A binder for this DUF695 domain-containing protein faces a chemically mixed site. Its strands and loops place acidic and other polar side chains right beside aromatic and aliphatic ones. Covering the greasy parts also strips water from their polar neighbours, a cost that has to be repaid with well-placed partners.

Target sequence: MEWLTTQTEYEGLPLYLRIPNYKNIWEYKSRYPELISITHEFESTKDNGLPTSGYNKSLMDFDFDVVNIFQGENSGIIFLVETYGGERNYWFYGEDSKAISKLFNELKSKYPDKKIKLDCQNNSDWSFIKDYPVQLYKNQ

The binder is a 116-residue nanobody, which starts as: QLQLVESGGGLVQAGGSLRLSCTASGSTRMWGWFRQGPGKEREFVAVIFWRSDSTYYVDSVKGRFTISRDNAKNTLYLQMNSLKSEDTAVYYCAARGIFSPGFAYWGKGTRVTVSS

Residues are numbered sequentially along each chain, not by an antibody scheme. Every structure and outcome here is a computed prediction rather than a measurement. Each candidate is made from the running best and compared with it, beginning with the starting design, which has no reliable pose on the target.

## Candidate 1: V47D

Is V47D a neutral swap as far as predicted binding goes?

Result: No, it's detrimental.

Neither version settles into a dependable pose, so contacts cannot explain the drop. One possibility is that a charged aspartate sits poorly in a framework spot suited to hydrophobic valine. V47 stays.

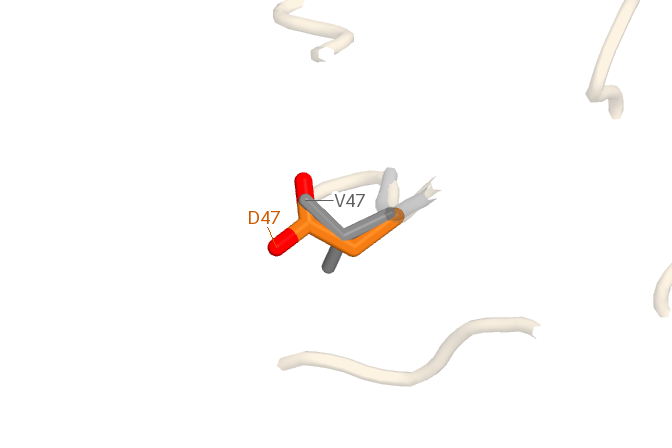
V47D, with the old binder laid onto the new pose, shows the old side chain in gray and the new in orange, while target residues, blue in the close-ups, are too distant to appear. Here and below, any dashes link polar atoms that lie close in one sampled model; a bond that most other predictions lack is treated as absent in the text.

## Candidate 2: G102W

What is the predicted effect of G102W on binding?

Result: None.

Going from the smallest residue to the largest leaves the ranking about the same and the binder's placement still uncertain. The swap is not kept.

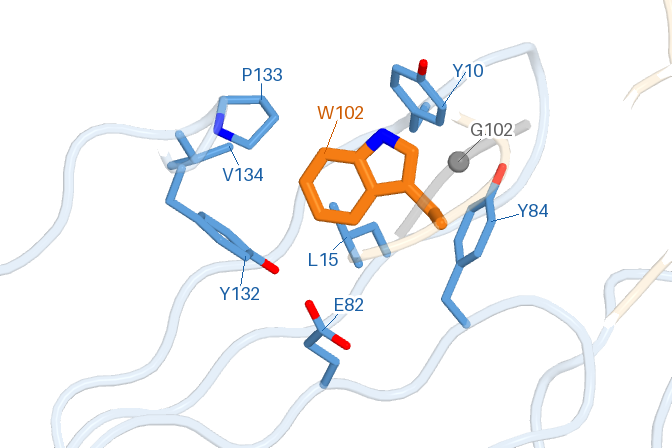
G102W, shown with target residues including Y10, Y84, Y132 and P133.

## Candidate 3: G102A

Does G102A make the modelled association less stable?

Result: No, stability is about the same.

Alanine adds just a methyl group and rests against the target's Y10. That small contact apparently counts for little, and the starting design remains the running best.

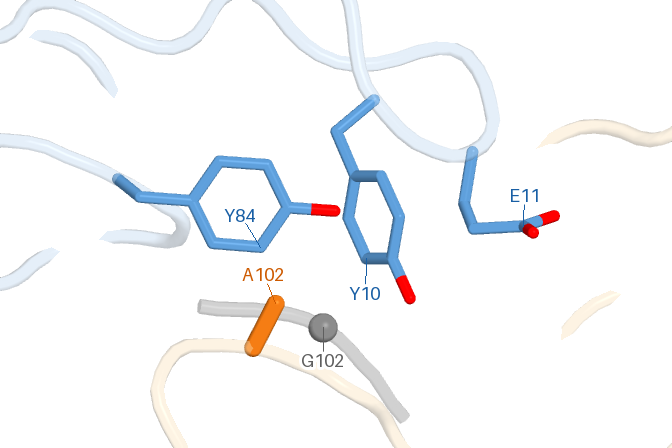
G102A, shown with target residues Y10, E11 and Y84.

## Candidate 4: R51L

Is R51L likely to hurt the interaction with the target?

Result: No, the interaction is predicted to stay about the same.

The swap trades a positive charge for a hydrophobic branch. With no trustworthy pose before or after, there are no contacts to compare. R51 stays.

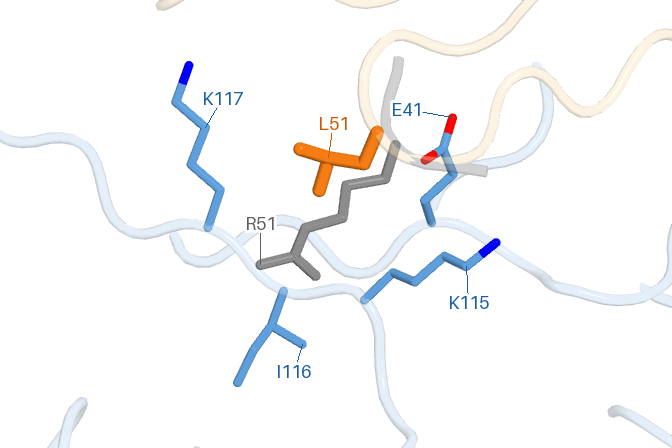
R51L, with the old binder laid onto the new pose, beside target residues E41, K115, I116 and K117.

## Candidate 5: S54R

Does predicted binding rise after S54R?

Result: Yes, it rises sharply.

The binder now has a credible pose, in which R54 hydrogen-bonds to the backbone of the target's F42 and E43. Arginine reaches much farther than serine, and its hydrogen-bond donors suit exposed backbone carbonyls, so it plausibly tethers the binder to this loop. This candidate becomes the running best.

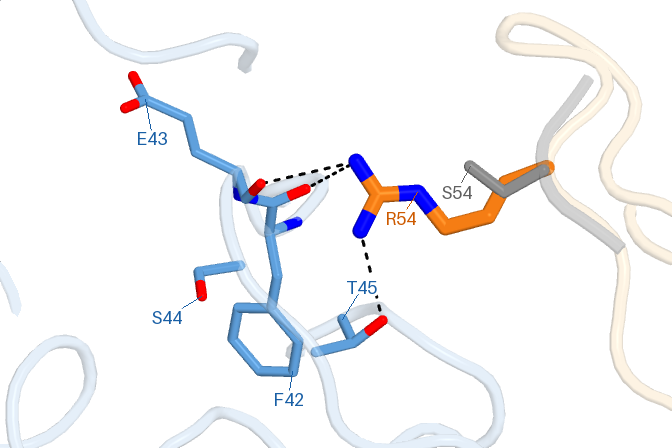
S54R, with the old binder laid onto the new pose, beside target residues F42, E43, S44 and T45.

## Candidate 6: F49L and D53G

Do F49L and D53G together raise, lower or preserve predicted binding?

Result: They raise it.

The binder's F49 lies against target G85 and G86, whereas leucine shifts along to G86 and E87. Position 53 has no lasting contact in either form. Elsewhere, binder R29 gives up a hydrogen bond to target T39 and gains a salt bridge with E82.

Losing an aspartate may ease repulsion from an acidic site, and glycine may relax the binder's loop, but neither swap is tested alone. Both carry forward.

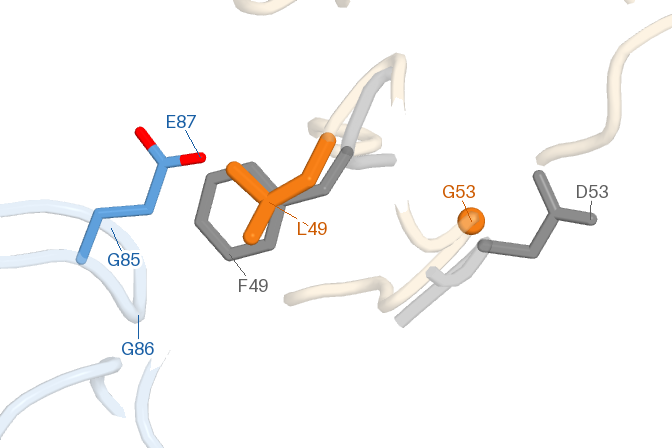
F49L and D53G, shown with target residues G85, G86 and E87.

## Candidate 7: Y56T and F103T

Is pairing Y56T with F103T neutral for predicted binding?

Result: No, it's severely detrimental.

In the running best, Y56 hydrogen-bonds to target T45 and covers G49, G85 and G86. Binder F103 leans on target E11 and Y84, with a backbone hydrogen bond to Y10. With threonine at both positions, the pose becomes unreliable. Its short, branched side chain probably cannot replace a broad ring, though either swap could be responsible. Neither is kept.

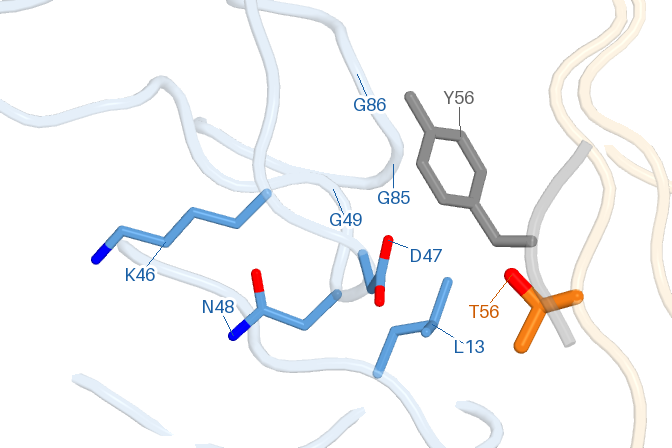
Y56T, shown with target residues including L13, G49, G85 and G86.

## Candidate 8: F99G and F103Y

What verdict describes the predicted effect of F99G with F103Y on binding?

Result: Decline, and a steep one.

Before the swaps, binder F99 sits on the target's strands at L35, D119, C120 and Q121. Afterwards, no convincing placement emerges. Glycine removes that whole side chain, while F103Y only adds a hydroxyl, so F99G is the likelier cause, although this pair alone cannot show it. The running best is unchanged.

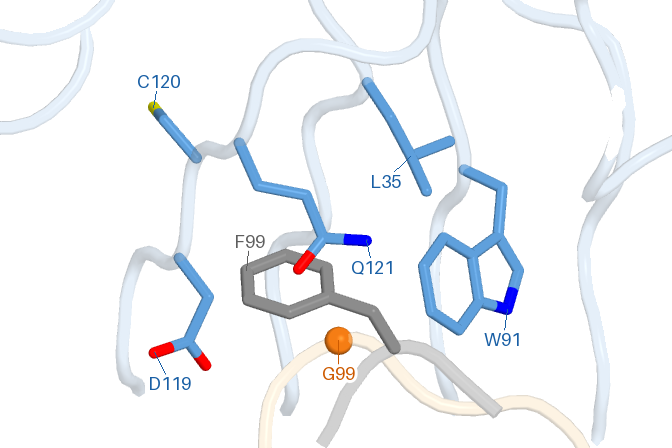
F99G, shown with target residues L35, W91, D119, C120 and Q121.

## Candidate 9: V47I and S100G

Do V47I and S100G make the modelled association less stable?

Result: Yes, it becomes less stable.

The contacts do not explain this. Isoleucine presses on target L13 where valine only grazes it, position 100 skims target F128 either way, and binder R51 gains a salt bridge with target D119. Perhaps glycine makes its loop more flexible and costlier to order. Both swaps are dropped.

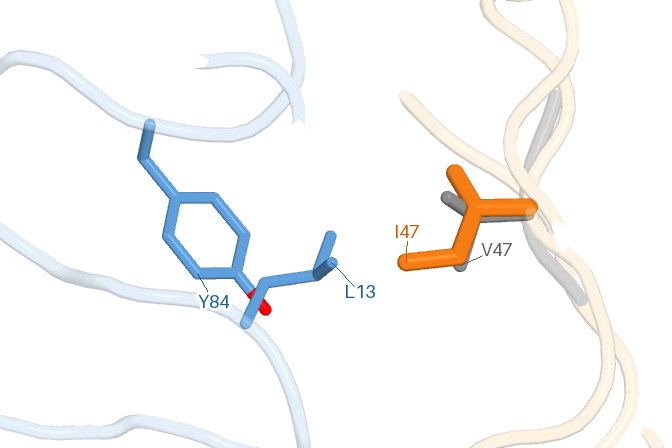
V47I, shown with target residues L13 and Y84.

## Candidate 10: L49F and F99M

Are L49F and F99M likely to hurt the interaction?

Result: No, they are predicted to help.

M99 keeps phenylalanine's target partners and adds I36, S37 and W91, suggesting that a flexible chain follows the strand surface better than a rigid ring. The restored F49 meets target L13, Y84 and G85 in place of leucine's G86 and E87.

Binder R29 also rearranges, exchanging salt bridges with target E82 and E87 for hydrogen bonds to S37, T39 and N89, while binder M30 loses touch with target G85. Position 49 has now changed in both directions within improving pairs, so its preference is unresolved. This is the new running best.

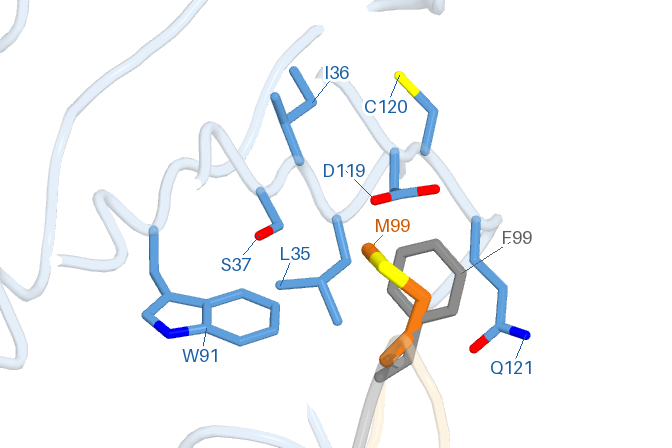
F99M, shown with target residues including L35, I36, S37 and W91.

## Candidate 11: M30I and F103Y

Does predicted binding rise after M30I and F103Y?

Result: Yes, it rises.

The partners stay the same and offer no explanation. Position 30 still rests on target Y84, and position 103 still lies against target Y10 and E11, keeping its backbone hydrogen bond to Y10. Isoleucine may be cheaper to hold still than methionine, or tyrosine may suit the polar surroundings. Both swaps join the running best, and seeing Y103 tolerated strengthens the suspicion against F99G in candidate 8.

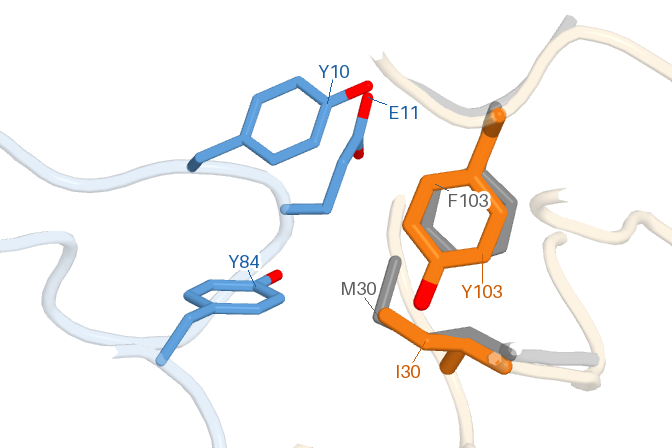
F103Y and M30I, shown with target residues Y10, E11 and Y84.

## Candidate 12: F49H and Y56D

Do F49H and Y56D raise, lower or preserve predicted binding?

Result: They lower it drastically.

Binder F49 and Y56 together cover target L13, G49, Y84 and G85, and Y56 hydrogen-bonds to the G85 backbone. The variant cannot be placed with confidence. Glycines leave their backbone open to flat rings, so a more polar histidine and a short, charged aspartate probably make a poor cover. Their separate effects are unknown, and neither is kept.

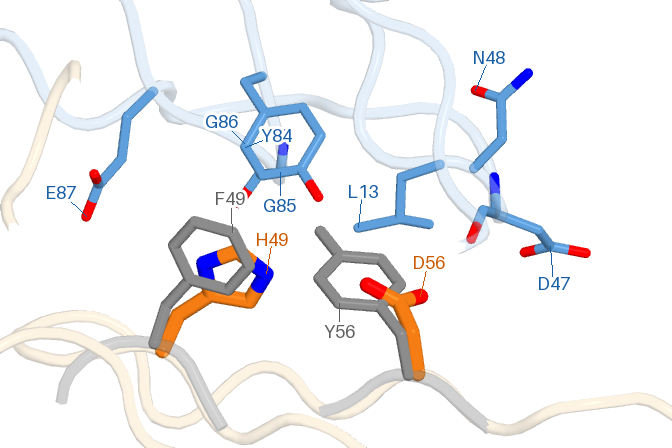
F49H and Y56D, laid onto the earlier design's pose, with target residues including L13, D47, Y84 and G85.

## Candidate 13: S52I and R96F

Are S52I and R96F neutral as far as predicted binding goes?

Result: No, they're highly detrimental.

Binder S52 sits against target E41, and binder R96 forms a salt bridge with target E82. After the swaps, the pose is in doubt. Both offer a greasy group to a carboxylate, which could leave its charge buried without a partner. Either might account for the loss, and the running best stands.

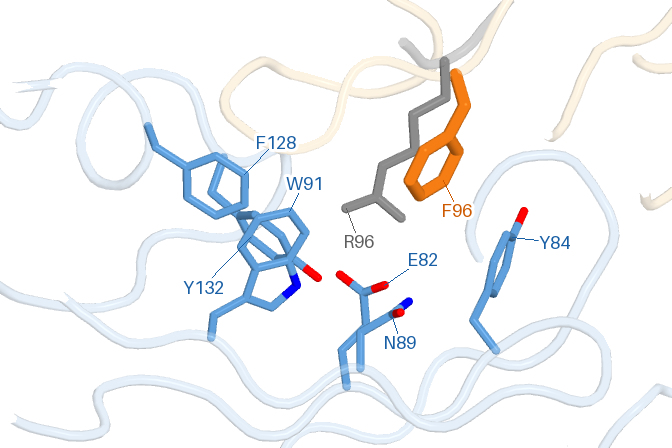
R96F, laid onto the earlier design's pose, with target residues including E82, Y84, N89 and W91.

## Candidate 14: Y56F and P101Y

Which word sums up the predicted effect of Y56F with P101Y on binding?

Result: Decline, by a wide margin.

Y56F removes the hydroxyl that likely bonds to the target's G85 backbone. P101Y replaces a compact proline, nestled against target F128, D131 and Y132, with a bulky residue that no longer constrains the loop. The variant lacks a dependable pose, which could reflect the missing bond, crowding or a reshaped loop. Both swaps are left behind.

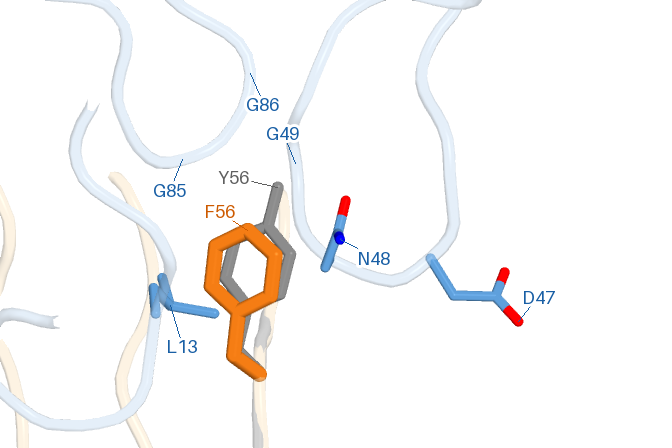
Y56F, laid onto the earlier design's pose, with target residues including L13, G49, G85 and G86.

## Candidate 15: G102Y

Does G102Y make the modelled association less stable?

Result: Yes, stability falls.

Glycine only brushes target Y10 and P133, while tyrosine lies against D131 and P133. The extra contact may come at the price of disturbing the binder's loop. Since tryptophan and alanine are neutral here in the starting design, any such cost may show only once the binder is well seated. G102 stays.

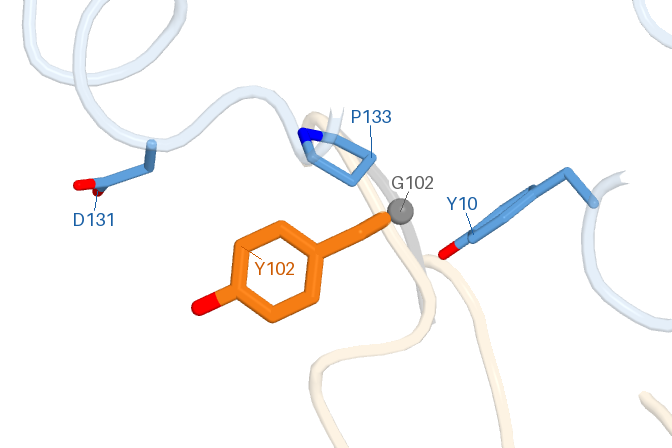
G102Y, shown with target residues Y10, D131 and P133.

## The overall best

Candidate 11 finishes on top, ranking far above the start with a confidently predicted interface. It carries M30I, D53G, S54R, F99M and F103Y, with position 49 back at its original phenylalanine.

Final sequence: QLQLVESGGGLVQAGGSLRLSCTASGSTRIWGWFRQGPGKEREFVAVIFWRSGRTYYVDSVKGRFTISRDNAKNTLYLQMNSLKSEDTAVYYCAARGIMSPGYAYWGKGTRVTVSS

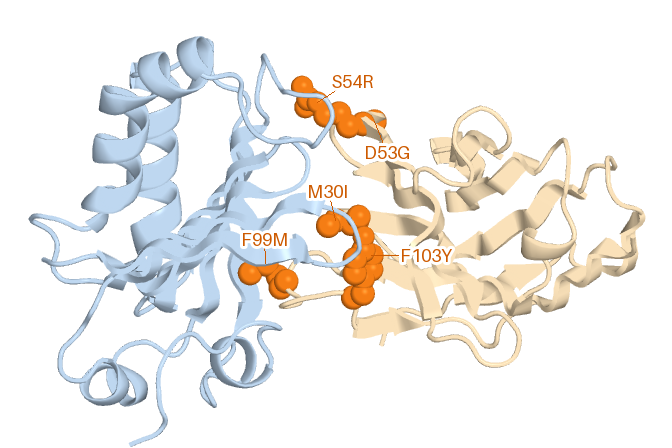
The whole final complex, with the target pale blue, the binder pale orange and the side chains that differ from the start as orange spheres.

## What this target wants

The predictions favor long hydrogen-bond donors facing the target's polar groups. The clearest case is binder R54, which reaches the backbone of target F42 and comes from the only swap that helps when tested alone. In the final model, binder R29 bonds to target S37, T39 and N89, and binder R96 pairs with target E82.

Mostly on the evidence of paired swaps, they also favor aromatic F49 and Y56 over the target's L13 and loop glycines, and an aromatic at binder position 103 beside target Y10 and E11. Binder position 99 suits a sizeable, flexible hydrophobe on the strands, 30 an aliphatic side chain against target Y84, and 101 a compact proline near target F128.

The predictions argue against aspartate at binder position 47, stripping away the large side chains at 56, 99 or 103, facing the target's glutamates with hydrophobes at 52 and 96, and adding tyrosine at 102 in a seated binder. Added contacts alone do not guarantee better predicted binding, so the chemical fit of each side chain is the better guide.